# A Minibinder for a PPM-Type Phosphatase Domain: Reading Substitutions at an Interface

The target is a PPM-type phosphatase domain-containing protein from Chloroflexota.

Target sequence: MAIYQRAQADGTEMGTTLTAALVINMRAYIVNVGDSRTYLFRDSAGLIQITRDHSLVASLVAFGQITPDEIYTHPDRSKIYRSLGQGDELHVDSFAIDLQPHDRLLLCSDGLWEMVRDPAIERVVRANDNPSVLCDRLVQMALRGGGCDNISVVVAEV

Starting binder sequence: MKKYKILSLEIDKENPNELKMKVKNEDGKEKTVFIGADPNFQDLSDEEKLEYLLIAAALALTLEDGDPVILDVDDDELEEFFKDVVKQ

The two are predicted to dock like this:
């Protein structure tokens, strides 16, 4: 099973961002370019961001210049340094995780996670509802939060 | 379906947390795929490491090109590429 999300980081700045998961034998192989994200939700562990953002603010957090919470408010939070369509070179991050029954994967663009913080995302994806209902709720929450970009959300239950 | 031949696989000297894979399509055009591996990559078996890299590269190229991709590598070249990666 392959699930993925692509987002246009619009023609004013950068190319396309990507987060993708290929599930084989209860293992997810995840690739990521840019600031789209893949999260794992597991009831015993909560919501876990699997991917690392290819963004200026994520680098600033890594260097200790800002706190993780400041990712969401920083004036340069939309600046990314990797995307698809950049010529002869392709820079991706890759991850592999072992899945358990009832795990949920959330793949999303920055249109979601900029507007809906992790605790609120977790409350939604923990609910005993089907993935399409969860997607609709997440999109509505992002719209109420200000909806500045295209909102792209994919939820899959294993 | 697009076919790519793997030309080399090595640790990126400029960023040791990344693996550098050079590939060439049937038209002779080359691409370089830089794969940033999860810290847990080192805990994988040698066979799992190779599967991980091949899947990551194929998935990334498929999504960039918009068409399914096959990575073409013979067994002797595969052992040589894998030996370099495992020893690092």
């Amino acid at each position: 099973m392959a699930i993925y999300q692509r987002a246009q980081a619009d023609g004013t700045e950068m190319g396309t961002t990507l987060t993708a998961a290929l599930v084989i034998n209860m293992r997810a192989y995840i690739v990521n370019v840019g600031d789209s994200r893949t999260y794992l939700f597991r009831d015993s562990a909560g919501l876990i961001q699997i991917t690392r953002d290819h963004s200026l603010v994520a680098s600033l957090v890594a260097f200790g210049q800002i706190t993780p919470d400041e990712i969401y408010t920083h004036p340069d939070r939309s600046k990314i340094y990797r995307s698809l369509g950049q010529g002869d070179e392709l820079h991706v991050d890759s991850f592999a995780i072992d899945l358990q029954p009832h795990d949920r994967l959330l793949l999303c663009s920055d249109g979601l996670w900029e507007m809906v913080r992790d605790p609120a995302i977790e409350r939604v994806v923990r609910a005993n509802d089907n993935p399409s209902v969860l997607c609709d709720r997440l999109v509505q929450m992002a719209l109420r939060g200000g909806g500045c970009d295209n909102i792209s959300v994919v939820v899959a239950e294993v | 379906m697009k076919k790519y031949k793997i030309l080399s696989l090595e640790i990126d000297k400029e960023n040791p947390n990344e693996l550098k894979m050079k590939v060439k399509n049937e038209d002779g055009k080359e691409k370089t795929v830089f794969i940033g591996a999860d810290p847990n990559f080192q805990d994988l078996s040698d066979e799992e490491k190779l599967e991980y890299l091949l899947i990551a590269a194929a998935l990334a190229l498929t999504l960039e090109d918009g068409d399914p991709v096959i990575l073409d590598v013979d067994d002797d070249e595969l052992e040589e590429f894998f030996k370099d990666v495992v020893k690092q």

Every structure and every outcome below is computed, not measured: these are model predictions that no experiment has yet checked.

## 1. Strand 3 and helix 2

The first design carries Val33→Trp / Phe34→Ser / Tyr52→Gln. It ranks far worse than the starting design, which remains the baseline.

In the baseline, Val33 and Phe34 sit on the binder's strand 3. Val33 lies against the target's Leu90, while Phe34 covers the target's Glu89 and His91 and pairs through its backbone with Leu90 and Val92. Tyr52, on helix 2, hydrogen-bonds to the target's Ser94 and to the backbone of Ser94 and Phe95. With the substitutions, the model no longer places the binder with confidence, so there are no new contacts to compare. Exchanging a large aromatic side chain for small, polar serine probably costs nonpolar cover, but the three changes cannot be separated.

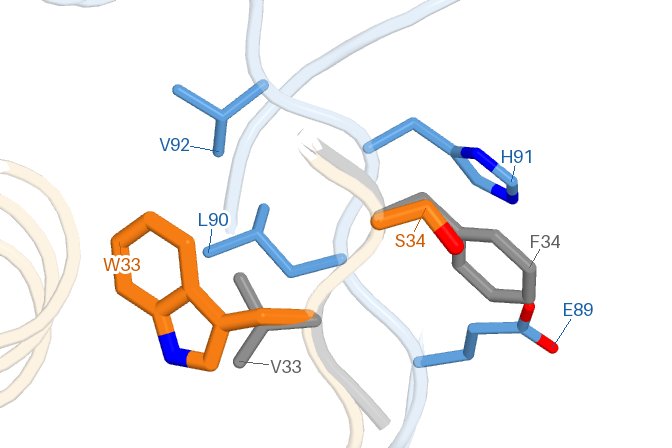
Close-up of Phe34→Ser and Val33→Trp, with the old side chains in gray, the new ones in orange and the target's Glu89, Leu90, His91 and Val92 in blue. The close-ups each come from a single predicted structure, whose polar contacts are dashed; only those that persist from model to model count as bonds in the text.

## 2. Two positions on helix 2

The next design combines Tyr52→His / Leu63→Met. It is a better predicted binder than the baseline, and both substitutions are carried forward.

His52 keeps a hydrogen bond to the target's Ser94 and still lies against Phe95 and Ala96. It adds contact with the target's Tyr29 but gives up Tyr52's hydrogen bonds to the target's backbone. Met63 stays against the target's Leu18 and loses Tyr4. Elsewhere, the binder's Gly36 loses a backbone hydrogen bond to Ser94, and its Glu51 loses one to Tyr29. On balance the contacts are fewer, so they do not explain the gain.

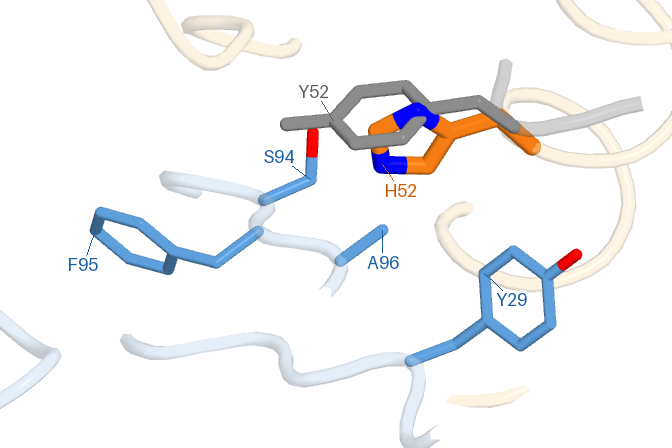
Close-up of Tyr52→His with the target's Tyr29, Ser94, Phe95 and Ala96.

## 3. The loop, strand 4 and helix 3

This design brings together Asp67→Tyr / Pro68→Gln / Leu71→Val / Phe81→Val. It ranks worse, and the baseline stands.

Before the change, Asp67 hydrogen-bonds to the target's Ser152, and Pro68 rests among Thr19, Leu107, Cys108 and Ser152. Leu71 pairs through its backbone with the target's Ala21 and Val23 and, like Phe81, touches Leu22. None of the four replacements keeps a steady contact. The whole pose shifts, and the neighboring Val69 and Ile70 lose their contacts too, although Met63 gains the target's Tyr4 and a backbone hydrogen bond to Arg6. Valine is smaller than leucine or phenylalanine, which may weaken the hold on Leu22; the group does not show which change matters most.

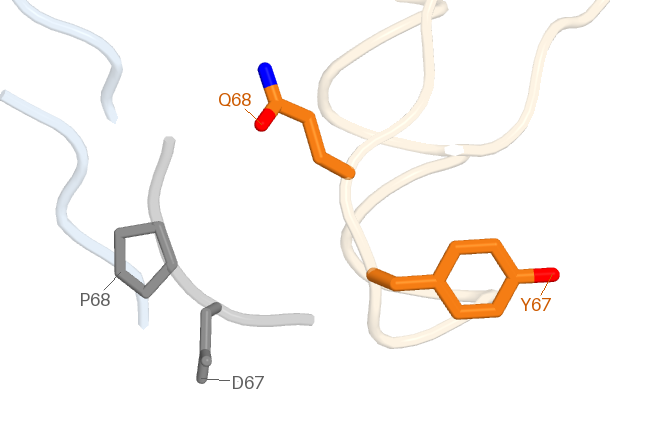
Close-up of Pro68→Gln and Asp67→Tyr, with the old binder laid onto the new pose and no target residue close enough to be drawn.

## 4. The end of strand 3, helix 2 and helix 3

Here the substitutions are Gly36→Asn / Asp38→Pro / Glu64→Ala / Leu78→Arg. The design is a better predicted binder than the baseline, and all four are carried forward.

Asn36, on strand 3, keeps the backbone pairing with the target's Val92 and Ser94. It also gains a hydrogen bond to Asp93, contact with that residue and a further backbone hydrogen bond to Ser94. In the loop, Pro38 gives up Asp38's backbone pairing with Ser94 but lies against Ser94 and Phe95. On helix 2, Ala64 rests on the target's Leu84 and Leu90, where Glu64 only grazes Thr16 and Leu84. Arg78 loses Leu78's contacts with the target's Leu22 and Ile24. A plausible reason for the gain is that asparagine's polar side chain suits the charged Asp93, but the pose also shifts and no single change can take the credit.

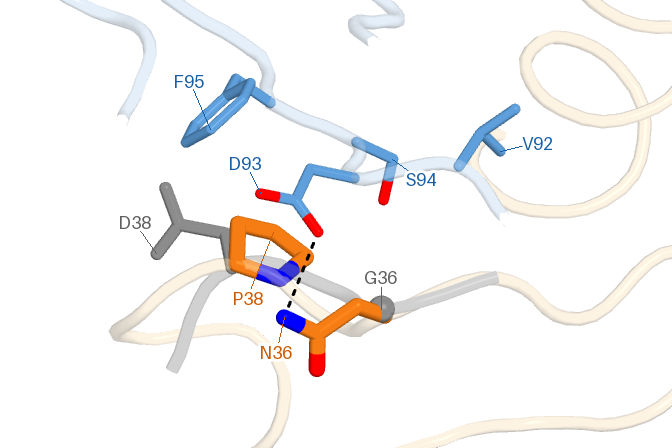
Close-up of Gly36→Asn and Asp38→Pro with the target's Val92, Asp93, Ser94 and Phe95.

## 5. Arginine on strand 3 and helix 2

Two arginines enter together in Glu30→Arg / Met63→Arg. The result is a poorer predicted binder, and neither is kept.

Met63 in the baseline lies against the target's Tyr4, Leu18 and Ala20, and its backbone hydrogen-bonds to Arg6. Arg63 loses all of this. On strand 3, Arg30 loses even the slight contact that Glu30 has with the target's Asp88. The pose shifts, and the binder's Pro38 and Leu59 each lose a contact. A charged side chain likely suits the largely nonpolar surroundings of position 63 poorly, though Glu30→Arg may contribute.

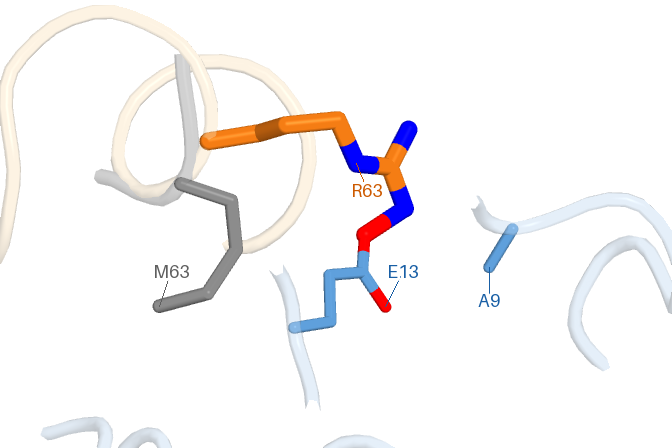
Close-up of Met63→Arg, with the old binder laid onto the new pose and the target's Ala9 and Glu13 drawn.

## 6. Strands 2 and 3

This design holds Glu18→Leu / Phe34→Met. It ranks level with the baseline, which is left unchanged.

Glu18, on strand 2, forms a salt bridge with the target's Arg82. Leu18 cannot, and lies against His91 instead. Met34 reproduces every contact of Phe34: Glu89 and His91 through its side chain, Leu90 and Val92 through its backbone. Nearby, the binder's Asn36 gains a hydrogen bond to His91, while Pro38 loses Phe95. Methionine is also large and nonpolar, which may be why it can stand in for phenylalanine here.

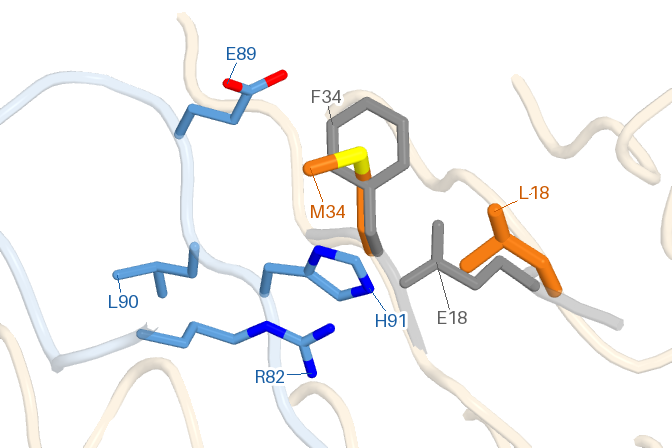
Close-up of Phe34→Met and Glu18→Leu with the target's Arg82, Glu89, Leu90 and His91.

## 7. Larger side chains along helix 2

The set is Ala37→Glu / Ala56→Tyr / Leu59→Met / Ala60→Met. It ranks far worse than the baseline, and none of it is carried forward.

Counting contacts would mislead here. Tyr56 reaches the target's Tyr29, Val31, Ser94 and Phe95, where Ala56 only grazes Val31 and Ser94. Met59 adds Leu22 and Tyr29 to Leu59's neighbors, and Met60 extends from Val92 to Leu18, Val31 and Val33. Yet the pose shifts: the binder's Asn36 loses its backbone pairing with Ser94, His52 its hydrogen bond to Ser94, and Lys31 its contact with Asp88. Perhaps the added bulk crowds the helix against the target, at the expense of these contacts.

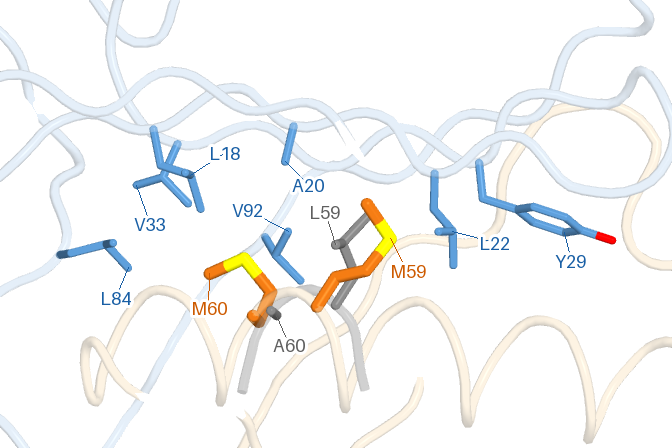
Close-up of Leu59→Met and Ala60→Met with the target's Leu18, Ala20, Leu22, Tyr29, Val33, Leu84 and Val92.

## 8. Strand 3 and the face of helix 2

Four substitutions come together: Glu30→Asp / His52→Arg / Ala60→Thr / Leu61→Val. This design ranks worse, so the baseline carries on as it was.

Arg52 loses His52's hydrogen bond to the target's Ser94 and its contact with Phe95. It touches Tyr29 and Ala96 instead, and comes close to the target's Arg27. Thr60 only grazes Val31 and Val92, Val61 loses Leu90, and Asp30 no longer reaches Asp88. The pose shifts as well, and the binder's Met63 loses Tyr4 and Arg6. Repulsion between the like charges of Arg52 and Arg27 may contribute, but it is one change among four.

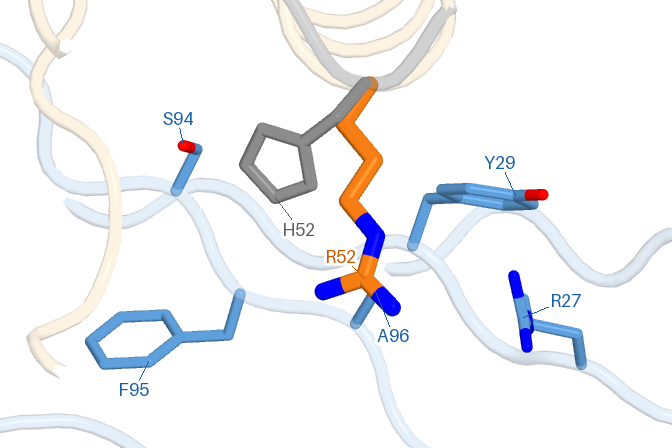
Close-up of His52→Arg with the target's Arg27, Tyr29, Ser94, Phe95 and Ala96.

## 9. Strand 2, helix 2 and helix 3

The next combination is Glu18→Ile / Leu59→Met / Phe82→Lys. It is a better predicted binder, and all three substitutions join the baseline.

Ile18 gives up the salt bridge with the target's Arg82 and finds no steady contact in return. Position 82, on helix 3, touches nothing on the target before or after. Met59 is the visible gain: it keeps Leu59's contacts with Ala20, Ala21 and Val31 and adds Leu22 and Tyr29. Its longer nonpolar side chain may suit this greasy patch, although the other two changes could also play a part.

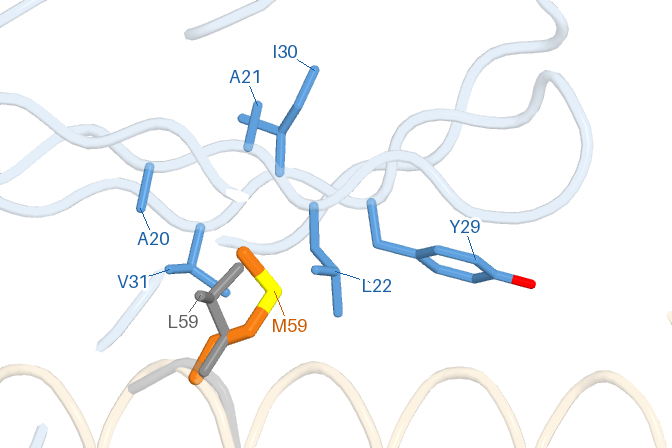
Close-up of Leu59→Met with the target's Ala20, Ala21, Leu22, Tyr29, Ile30 and Val31.

## 10. Strand 3 and three positions on helix 2

This design contains Glu30→Tyr / Glu51→Lys / Leu61→Phe / Met63→Leu. It is a far poorer predicted binder, and the baseline is retained.

Tyr30 merely grazes the target's Asp88, as Glu30 does. Lys51 lies more fully against Tyr29. Phe61, however, loses Leu61's contact with Leu90, and Leu63 keeps Leu18 but loses Tyr4 and the backbone hydrogen bond to Arg6. The pose shifts, and the binder's Lys31, Pro38 and Ala64 each lose a contact. Phenylalanine may be too bulky for the place leucine occupies at position 61, but the group does not isolate it.

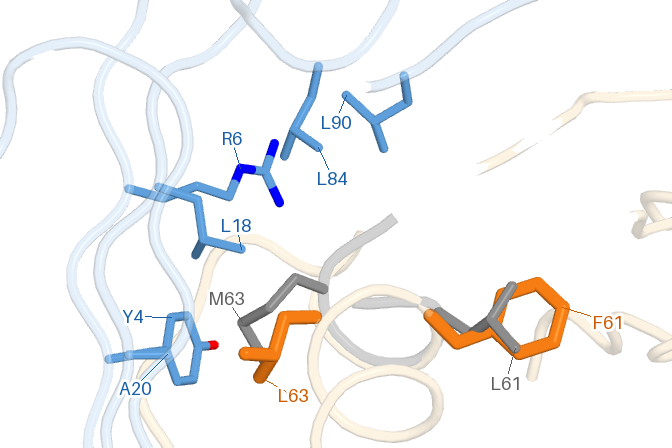
Close-up of Met63→Leu and Leu61→Phe with the target's Tyr4, Arg6, Leu18, Ala20, Leu84 and Leu90.

## 11. Strand 3, the loop and helix 3

The substitutions are Phe34→Ile / Ala37→Val / Arg78→Tyr. The design and the baseline rank about equally, and nothing is carried forward.

Ile34 preserves Phe34's contacts with the target's Glu89 and His91, and the backbone pairing with Leu90 and Val92. Val37 grazes Ser94 just as Ala37 does, and position 78 touches nothing in either version. The only listed loss is Pro38's contact with Ser94. Ile34 is smaller than phenylalanine but still nonpolar, which may be enough at this position.

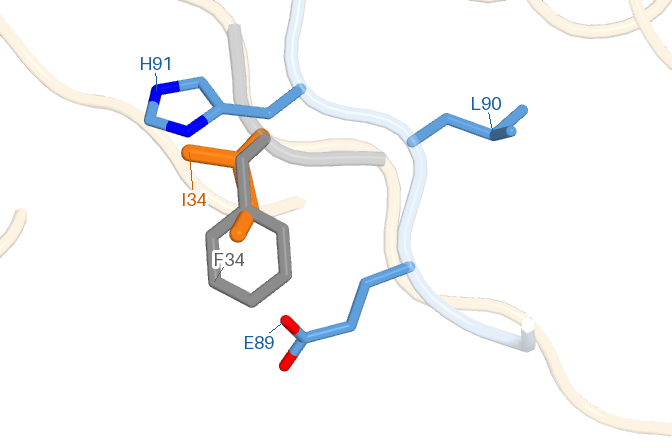
Close-up of Phe34→Ile with the target's Glu89, Leu90 and His91.

## 12. The two prolines and helix 2

Here Pro38→Leu / Pro39→Gln / Ala56→Leu are introduced. The design ranks far worse, and the baseline keeps both prolines and Ala56.

Leu38 holds the same neighbors as Pro38, the target's Ser94 and Phe95, and position 39 has no contact either way. Leu56 reaches Tyr29, Val31 and Ser94, well beyond Ala56's light touch. Meanwhile, the binder's His52 moves onto Tyr29 and loses both its hydrogen bond to Ser94 and its contact with that residue. The larger side chain at position 56 may disturb its neighbor His52, though the proline changes cannot be ruled out.

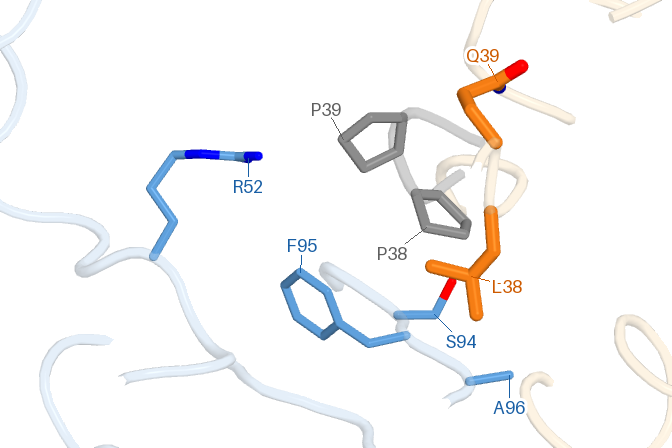
Close-up of Pro38→Leu and Pro39→Gln with the target's Arg52, Ser94, Phe95 and Ala96.

## 13. Strand 3, the loops and helix 2

This design combines Phe34→Ile / Ala37→Val / Ile55→Val / Asp67→Val. It ranks better than the baseline, and all four substitutions are carried forward.

Ile34 and Val37 behave as they do in design 11. Val55, on helix 2, stays against the target's Tyr29 as Ile55 does, and Val67 touches nothing. Asn36 gains a hydrogen bond to the target's His91, while Pro38 loses Ser94. Since the first two substitutions rank level when joined with Arg78→Tyr, the improvement may depend on Val55, Val67 or the absence of Tyr78. The contacts do not decide between them.

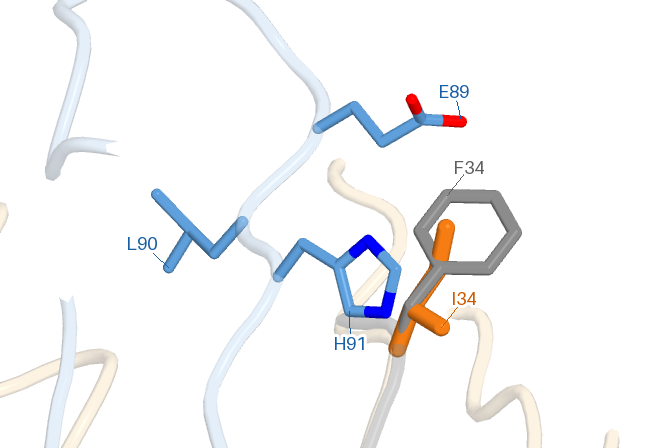
Close-up of Phe34→Ile with the target's Glu89, Leu90 and His91.

## 14. Strand 3 and the nonpolar face of helix 2

The changes are Glu30→Asp / Ala60→Asp / Met63→Ser / Ala64→Val. Together they give a far poorer predicted binder, and the baseline stays in place.

The binder now settles in a different pose, and all four positions lose their contacts. Gone are Ala60 against the target's Val92, Ala64 against Leu90, and Met63 against Tyr4 and Leu18 with its backbone hydrogen bond to Arg6. Charged Asp60 and small, polar Ser63 are probably poor partners for these mostly nonpolar surroundings, but their separate effects are unknown.

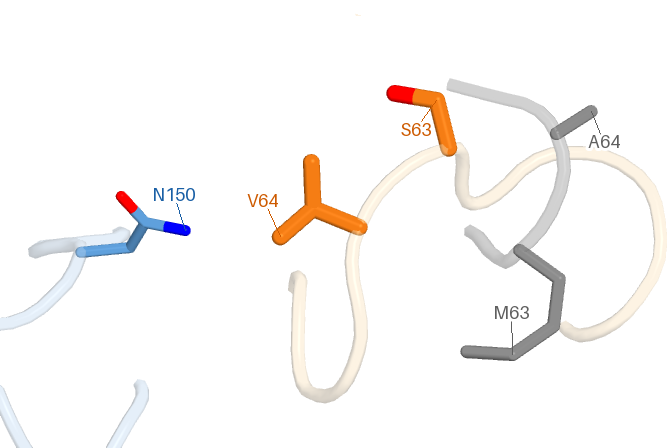
Close-up of Met63→Ser and Ala64→Val, with the old binder laid onto the new pose and the target's Asn150 drawn.

## 15. Away from the interface

This design carries Asn15→Asp / Asp72→Glu. Its rank is essentially that of the baseline, and neither substitution is adopted.

Position 15 lies in a loop and position 72 on strand 4. Neither touches the target before or after the change, and no other contact is altered. That fits the flat result.

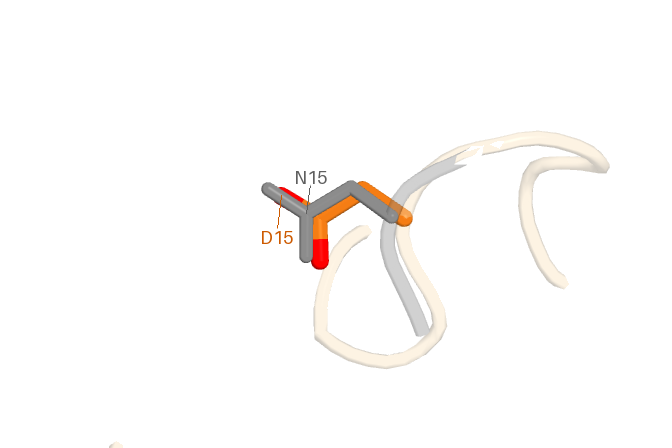
Close-up of Asn15→Asp, with no target residue close enough to be drawn.

## 16. Strand 3, the loop and helix 2

The substitutions are Val33→His / Pro38→Gln / His52→Leu. This design ranks far worse, and the baseline is unchanged.

His33 still lies against the target's Leu90. Gln38 even gains contacts: backbone pairing with Ser94, and a side-chain hydrogen bond to the backbone of Ala96. Leu52, in contrast, loses the hydrogen bond to Ser94 and the contact with Phe95, turning to Tyr29. The binder's Asn36 also loses hydrogen bonds to His91 and Ser94. Leucine's nonpolar side chain cannot replace histidine's hydrogen bond, a likely part of the decline.

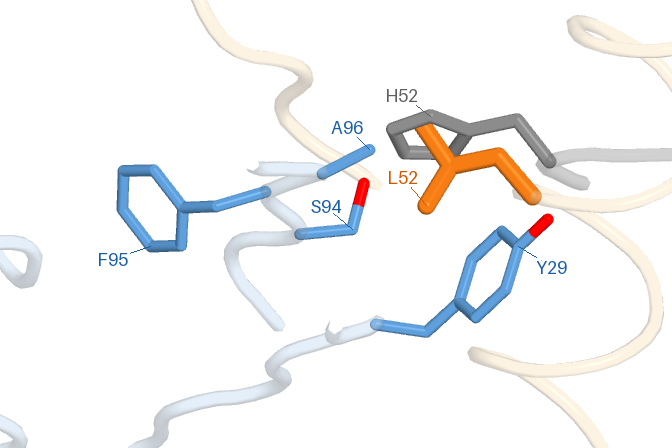
Close-up of His52→Leu with the target's Tyr29, Ser94, Phe95 and Ala96.

## The best design

The overall best is design 13, which ranks far better than the starting design.

Final binder sequence: MKKYKILSLEIDKENPNILKMKVKNEDGKEKTVIINVPPNFQDLSDEEKLEHLLVAAAMALTMADGVPVILDVDDDEREEFKKDVVKQ

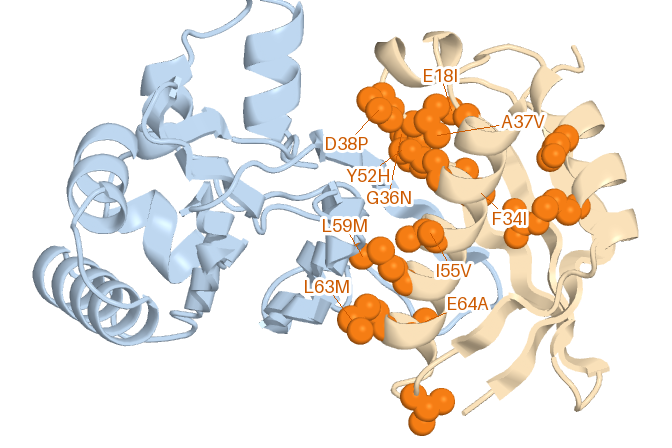
The whole final complex, with the target in pale blue, the binder in pale orange and the side chains that differ from the start as orange spheres.

## What this target wants from a binder

The predictions favor a strand and a helix working together. The binder's strand 3 pairs through its backbone with the target's stretch from Asp88 to Ser94. Position 34 accepts phenylalanine, methionine or isoleucine with the same contacts, so a sizeable nonpolar side chain seems to be enough; serine appears only in a failing group. Asparagine at position 36 suits the polar edge around Asp93.

On helix 2, histidine is favored at position 52, where it can hydrogen-bond to the target's Ser94. Glutamine, arginine and leucine there all belong to groups that rank worse. Methionine at positions 59 and 63 suits the nonpolar patch around Leu18, Ala20 and Tyr29. Small alanines at 56, 60 and 64 let the helix sit close, and leucine at 61 meets Leu90. Every replacement tried at 56, 60 and 61 comes in a group that ranks worse.

The predictions advise against placing charge at positions 60 and 63, or bulk at 56 and 60, even when bulk adds contacts. The salt bridge from Glu18 to the target's Arg82 appears dispensable. Most of these lessons rest on substitutions made together, so each is best treated as a hypothesis to test one change at a time.